User: The target is a translation elongation factor-like protein from Candidatus Ryanbacteria, possibly a single domain of it.

Target sequence: MEEKEIGTVTHYYNRAGVAVIKLADSIHIGDLVKFKKGSGDVEQAVVSLQIDHQNIPSAQRGAEVAMKVSEHVKPGTRITRLA

Starting nanobody, numbered sequentially like the target: QVQLVESGGGSVQAGGSLRLSCVASGDTSNIELMGWFRQAPGKEREGVAALNIGDGIIYYADSVKGRFTVSLDNAKNTVYLQMNSLKPEDTALYYCAAIVLGRRAGGRLYYGSYWGQGTQVTVSA

A model of the two together, with the target as the first chain:
Amino acid sequence: MEEKEIGTVTHYYNRAGVAVIKLADSIHIGDLVKFKKGSGDVEQAVVSLQIDHQNIPSAQRGAEVAMKVSEHVKPGTRITRLA
Amino acid sequence: QVQLVESGGGSVQAGGSLRLSCVASGDTSNIELMGWFRQAPGKEREGVAALNIGDGIIYYADSVKGRFTVSLDNAKNTVYLQMNSLKPEDTALYYCAAIVLGRRAGGRLYYGSYWGQGTQVTVSA
Repeated sequence: MEEKEIGTVTHYYNRAGVAVIKLADSIHIGDLVKFKKGSGDVEQAVVSLQIDHQNIPSAQRGAEVAMKVSEHVKPGTRITRLA
Repeated sequence: QVQLVESGGGSVQAGGSLRLSCVASGDTSNIELMGWFRQAPGKEREGVAALNIGDGIIYYADSVKGRFTVSLDNAKNTVYLQMNSLKPEDTALYYCAAIVLGRRAGGRLYYGSYWGQGTQVTVSA
């Protein structure tokens, strides 16, 4: 088993399809992540990251990042990284 | 399915240059991003440079801005990383990655990632 918890969704912007995530571990463009939903996990690669409206290739724990997501994810959703 | 093959790694002295290449093959029509990542011994993998195919936005790590350039030859499905003014801290295994928008059985969208095996870059003082 190769999942590591890396953060929690704090906000979701429906119009933009963007989740804001408070990080508990690092994240990089290209990582494979899961959003842990009760209706079934949403798996996707990280295709975008922003902090303070700036595009970045990676972020460290403690940061709050915005990322494009393929499905609605509600605040409180936990996120894991697959290794 | 996408396969990625990196080339161009090697050993150089500080101040030198290398050009990495990554050829994508297979089902390449839905690639949304291609990029370069690196991992040095004892460190986490970090993004170096990436190009979003759809909107043309390019990402660089702060540590490589002004020294490294990512580019794409769309006709050859090849992404390049030109690395100039190399420093010992650039020593790492460099990976090419492609991020693809695809569909699972049942039609649900997903973003998948494909990774090469990596090419070693070693920069000596």

All structures and binding effects here are model predictions, with no laboratory measurement behind them.

Would L33H in the nanobody be expected to raise or lower binding?

Advisor: Lower it, most likely. Leu33 in CDR1 rests against the target's Ile29, while the histidine mutant has no reliable bound pose. A polar ring is probably a poor substitute for leucine in this hydrophobic contact.

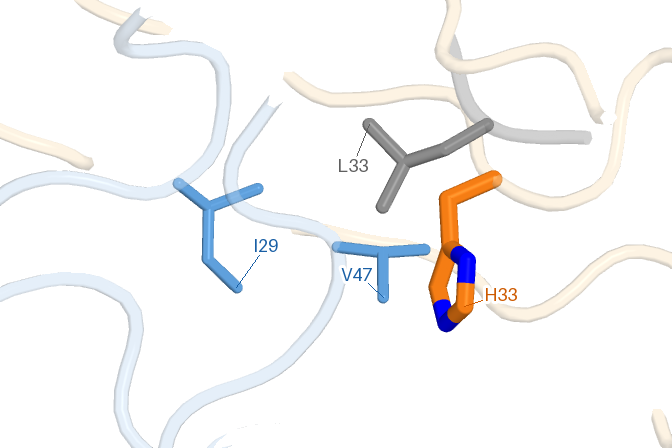
L33H near the target's Ile29 and Val47, with the old side chain gray, the new one orange and target residues blue. Each close-up shows one of several predicted models, with close polar atoms joined by dashes; only those that persist from model to model count as bonds in the text.

User: Does I57V strengthen predicted binding?

Advisor: No, predicted binding stays about the same. Ile57 in CDR2 only grazes the target's Asn55. Valine sits more snugly against it, but to no apparent benefit, so the baseline keeps isoleucine.

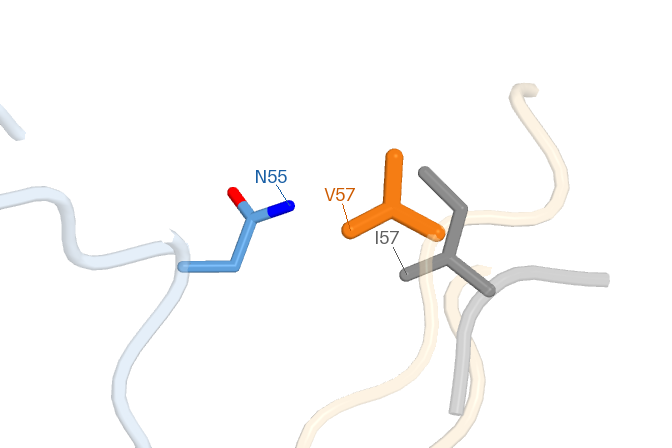
I57V beside the target's Asn55.

User: Is Y111R an improvement or a regression?

Advisor: A predicted regression. Tyr111 in CDR3 lies against the target's Gln44, Ala45, Val47 and Ser70, and forms a backbone-to-backbone hydrogen bond with Ala45. With arginine, no dependable pose emerges. A long, charged side chain may disturb this close approach to the target's strand.

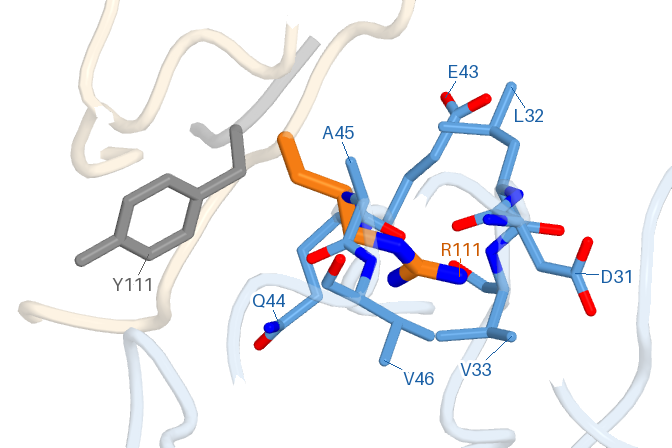
Y111R laid onto the earlier design's pose, near the target's Glu43, Gln44 and Ala45.

User: What's the verdict on Y111L?

Advisor: Unfavorable, with weaker binding predicted. The mutant's placement is uncertain, so none of the tyrosine's contacts can be counted on. Hydrophobicity alone seems insufficient here.

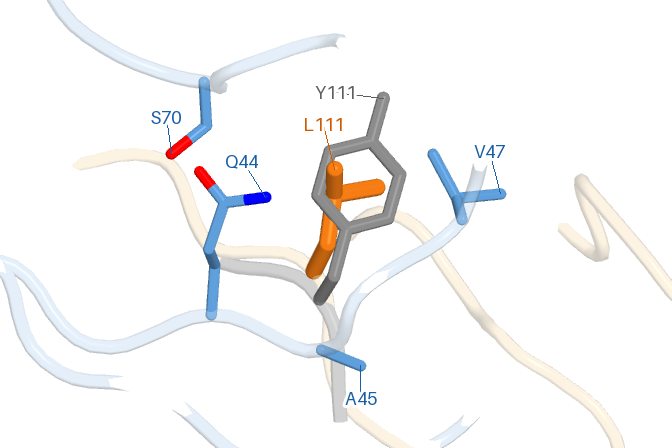
Y111L with the target's Gln44, Ala45, Val47 and Ser70.

User: Can L33F be regarded as beneficial?

Advisor: No, it is predicted to be detrimental. Phenylalanine is nonpolar like the leucine that meets the target's Ile29, yet it gives no convincing pose. With both rings faring poorly, size and shape probably matter here.

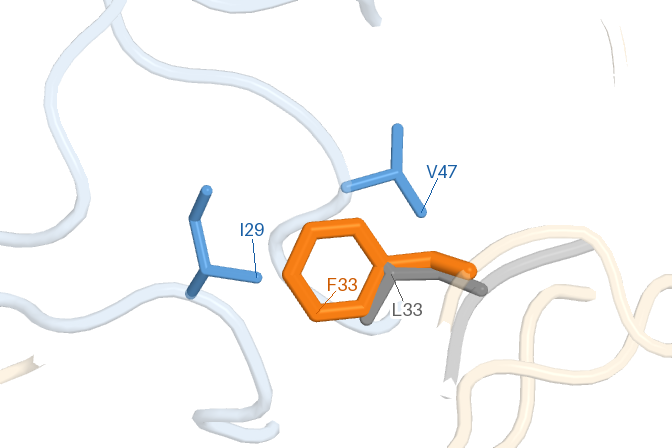
L33F near the target's Ile29 and Val47.

User: Is G112S predicted to raise or lower binding?

Advisor: Neither; it is expected to leave binding unchanged. Gly112 in CDR3 just brushes the target's Ala45, and serine makes no lasting contact. The salt bridge from the binder's Arg104 to the target's Glu43 also disappears, at no evident net cost. Glycine stays in the baseline.

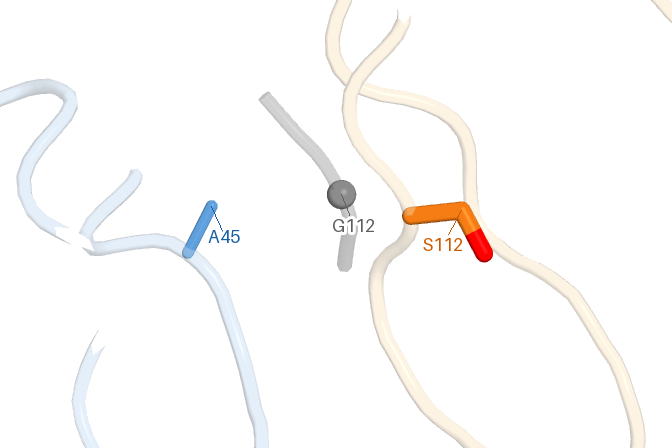
G112S near the target's Ala45.

User: Is R108N expected to make the nanobody bind more strongly?

Advisor: No, modelled binding is much the same. Arg108 in CDR3 forms a salt bridge with the target's Glu71, which asparagine hardly reaches. The bridge may add little, as is common when charged pairs compete with water. The baseline is unchanged.

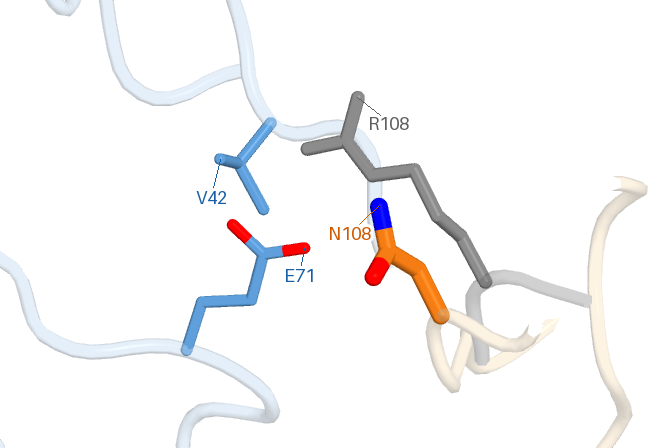
R108N with the target's Val42 and Glu71.

User: Is S113R a step forward or back?

Advisor: A step forward in the predictions. Ser113 in CDR3 only skims the target's Gly30 and Ala45. Arginine hydrogen-bonds to the backbone of Gly30 and lies against the target's Leu32, using both its polar tip and its long aliphatic stem.

Some framework contacts go: the binder's Phe37 leaves the target's Ile29, and the binder's Arg45 loses its backbone hydrogen bond to His28 and its salt bridge with Asp31. The new contacts apparently outweigh these losses, and S113R enters the baseline.

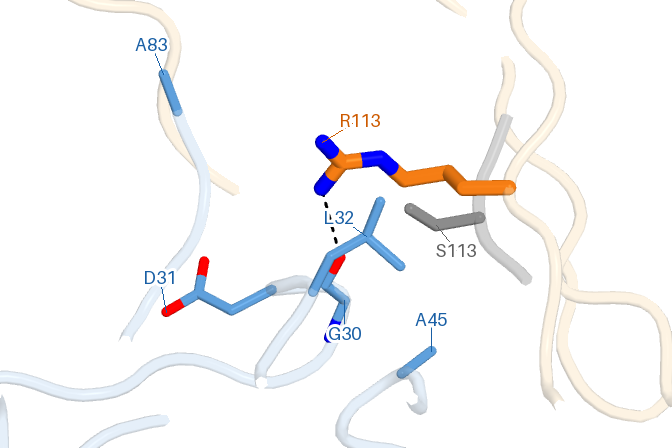
S113R with the target's Gly30, Asp31, Leu32, Ala45 and Ala83.

User: What's the verdict on R108S?

Advisor: Indifferent, with no real change predicted. In this baseline, Arg108 pairs with the target's Glu71 and hydrogen-bonds to the backbone of Gly40, but also sits near the target's positively charged Lys37. Serine keeps only a faint touch on Glu71. Losing attraction and repulsion together may roughly cancel out. Arginine stays.

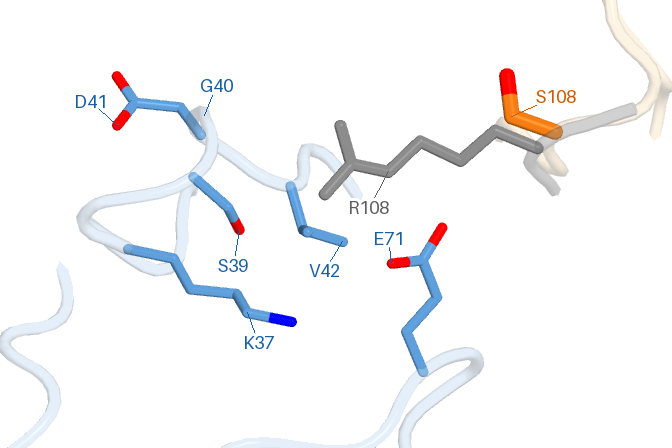
R108S with the target's Lys37, Gly40 and Glu71.

User: Is G112E beneficial for engaging the target?

Advisor: Yes, and the predicted gain is large. Neither glycine nor glutamate holds a steady contact with the target here. Nearby, the binder's Tyr111 gains a hydrogen bond to the target's Gln44, while Tyr111 and the binder's Ile99 both lose touch with the target's Val47.

These shifts do not clearly explain so large a gain. Glutamate may influence how CDR3 folds, though serine's neutral result on the earlier baseline suggests that simply replacing glycine is not enough. G112E is carried forward.

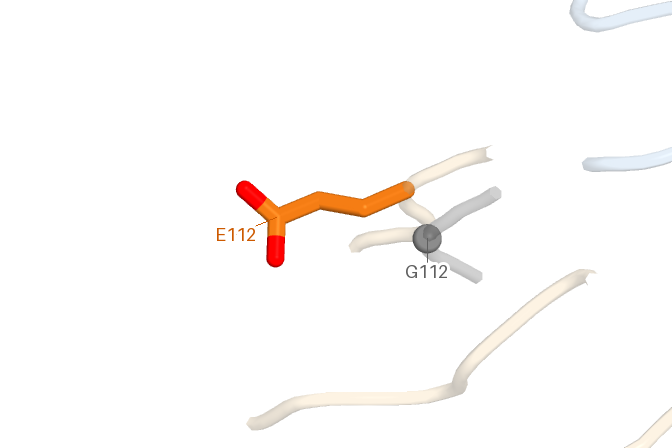
G112E, with no target residue close enough to be drawn.

User: Would Y111S be expected to raise or lower binding?

Advisor: Raise it, most likely. Tyr111 at this point touches the target's Gln44 and Ala45 and hydrogen-bonds to Gln44. Serine gives up that bond but still touches both, adding a backbone-to-backbone hydrogen bond with the target's Glu43 and a hydrogen bond to the backbone of Ala45. A small polar residue plausibly lets CDR3 settle closer along the strand, although the baseline has changed since arginine and leucine were tried.

Elsewhere, the binder's Glu32 meets the target's Val47, its Arg108 bonds to the Gly40 backbone while nearing Lys37, and its Leu33 leaves Ile29. Y111S joins the baseline.

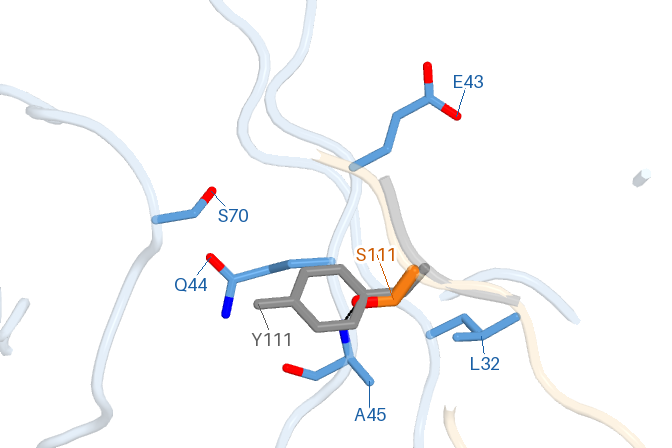
Y111S with the target's Glu43, Gln44 and Ala45.

User: Does I99K strengthen modelled binding?

Advisor: No, predicted binding gets much weaker. Ile99 in CDR3 sits against the target's Ala45, and the lysine mutant has no trustworthy pose. Putting a charge into this nonpolar contact probably costs hydration that the target cannot repay.

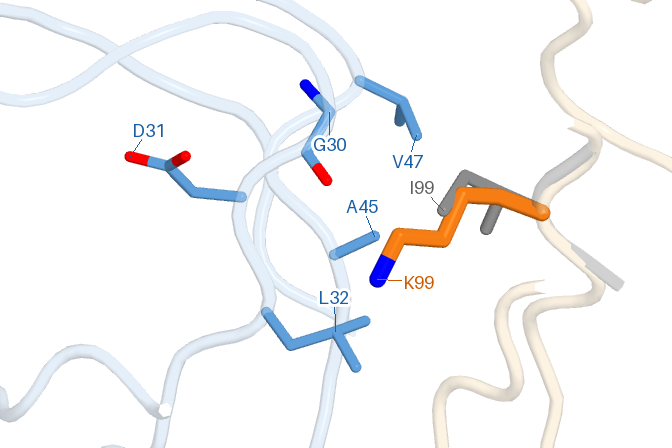
I99K laid onto the earlier design's pose, near the target's Gly30, Ala45 and Val47.

User: Is R108D an improvement or a regression?

Advisor: A large regression, by prediction. Arginine's salt bridge with the target's Glu71 and its hydrogen bond to Gly40 vanish, and aspartate puts a negative charge next to Glu71. The binder's Ser111 also loses its backbone bond with the target's Glu43. Since neutral replacements were tolerated on earlier baselines, repulsion is a likelier cause than the missing bridge alone.

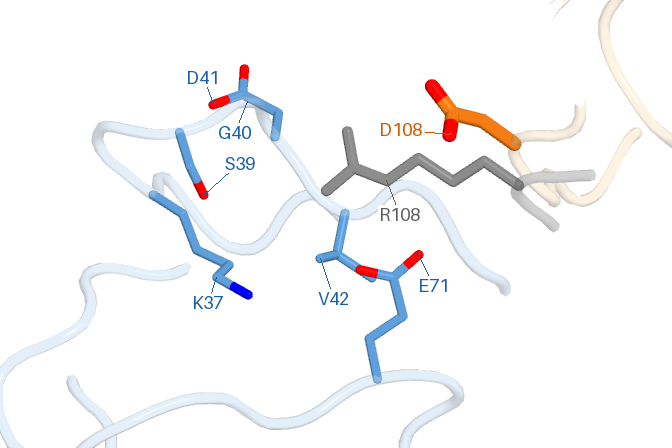
R108D with the target's Lys37, Gly40 and Glu71.

User: What's the verdict on Y59R?

Advisor: Strongly unfavorable, with much weaker binding expected. Tyr59 in CDR2 covers the target's Ile29, Asn55, Ile56 and Pro57. Arginine reaches the same residues and even hydrogen-bonds to Asn55, though the binder's Ile57 loses its contact there. This largely hydrophobic patch probably suits a flat ring better than a flexible, charged chain, so the added bond is no guide to the outcome.

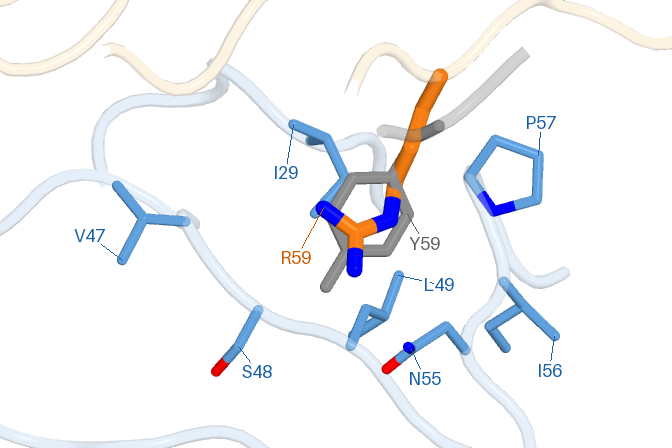
Y59R with the target's Ile29, Asn55, Ile56 and Pro57.

User: Can Y59S be considered beneficial?

Advisor: No, it is predicted to be highly detrimental. Serine reaches only the target's Pro57, giving up Ile29, Asn55 and Ile56. It retains a hydroxyl, which suggests that the ring is what makes tyrosine valuable here.

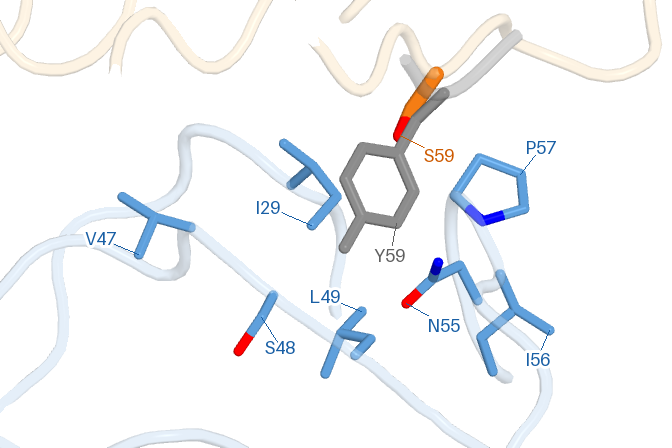
Y59S with the target's Ile29, Asn55, Ile56 and Pro57.

User: Is S111W predicted to raise or lower binding?

Advisor: Lower it, most likely. Tryptophan spreads over the target's Glu43, Gln44, Ala45 and Val47, but lacks serine's hydrogen bonds to the strand backbone. The binder's Leu33 returns to the target's Ile29, while the binder's Glu32 leaves Val47 and its Arg108 moves off Gly40 and away from Lys37. Bulk appears to prevent the close fit that serine allows.

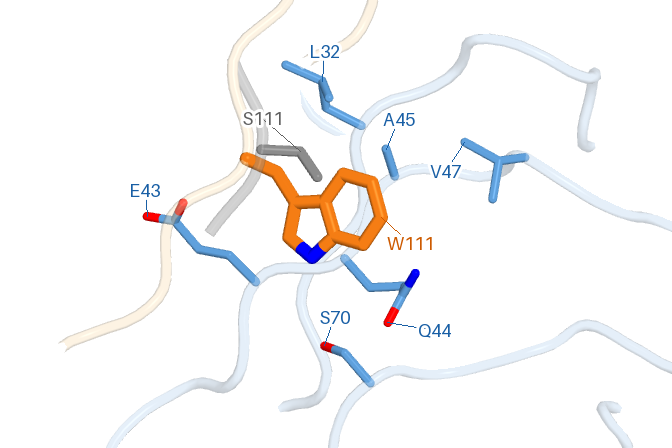
S111W with the target's Glu43, Gln44, Ala45 and Val47.

User: Is L33E expected to strengthen binding?

Advisor: No, computed binding falls sharply. Leu33 now rests on the target's Val47, and with glutamate the model cannot place the nanobody reliably. A carboxylate is presumably costly against that hydrophobic side chain.

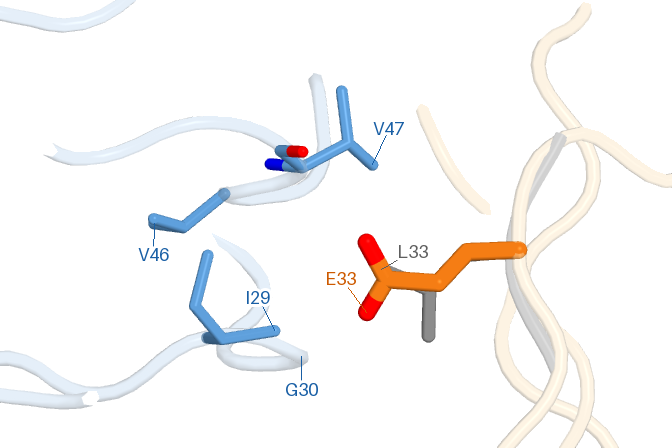
L33E laid onto the earlier design's pose, near the target's Ile29 and Val47.

User: Is I57L an improvement or a regression?

Advisor: A predicted regression. Ile57 sits against the target's Asn55 in this baseline, and leucine scarcely makes contact. Isoleucine and the previously tolerated valine both branch at the beta carbon, so that shape may help hold the side chain in place.

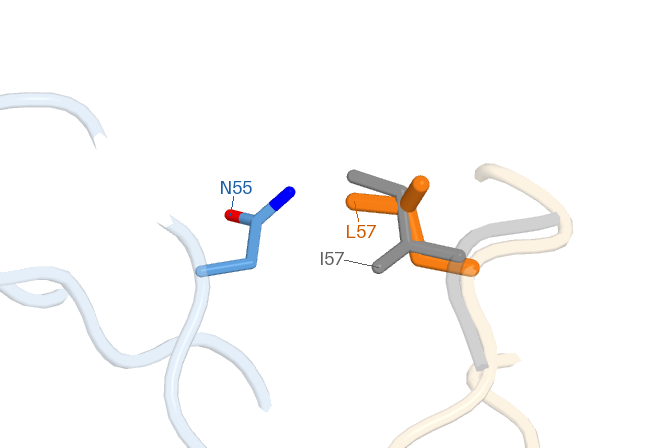
I57L beside the target's Asn55.

User: Which design comes out best overall?

Advisor: The one combining Y111S, G112E and S113R, all in CDR3. It has a confidently modelled interface and is predicted to bind far better than the starting nanobody.

Final sequence: QVQLVESGGGSVQAGGSLRLSCVASGDTSNIELMGWFRQAPGKEREGVAALNIGDGIIYYADSVKGRFTVSLDNAKNTVYLQMNSLKPEDTALYYCAAIVLGRRAGGRLYSERYWGQGTQVTVSA

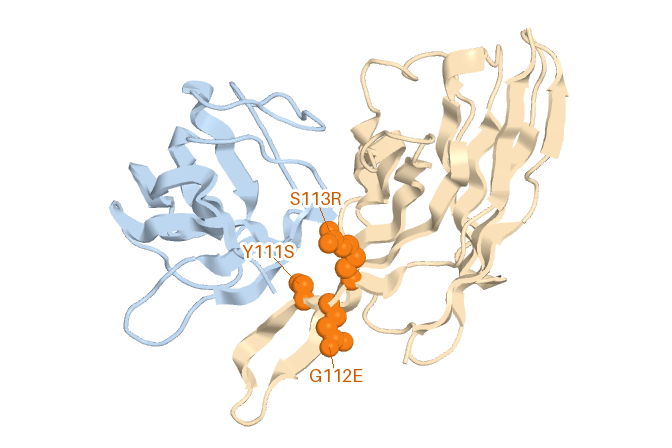
The final complex, with the target pale blue, the binder pale orange and the side chains changed by Y111S, G112E and S113R as orange spheres.

User: What does this target want from a binder?

Advisor: The predictions favor a CDR3 lying close along the target's strand from Glu43 to Ala45. In the final setting, that means a small polar serine at binder position 111 to bond with the strand's backbone, and arginine at 113 to reach the target's Gly30 and Leu32. Glutamate at 112 is strongly favored, though no direct contact explains why.

They also favor keeping the binder's nonpolar contacts: aromatic Tyr59 over the target's Ile29, Ile56 and Pro57, aliphatic Leu33 on Val47, Ile99 on Ala45, and a beta-branched residue at 57 beside Asn55. The binder's Arg104 and Arg108 pair with the target's Glu43 and Glu71, but each bridge could be lost on earlier baselines with little predicted cost.

The changes to avoid in the binder, by these predictions, are charge at 33, 59 or 99, rings at 33, a small residue at 59, leucine at 57, bulky replacements at 111, and an acidic residue at 108 facing the target's Glu71.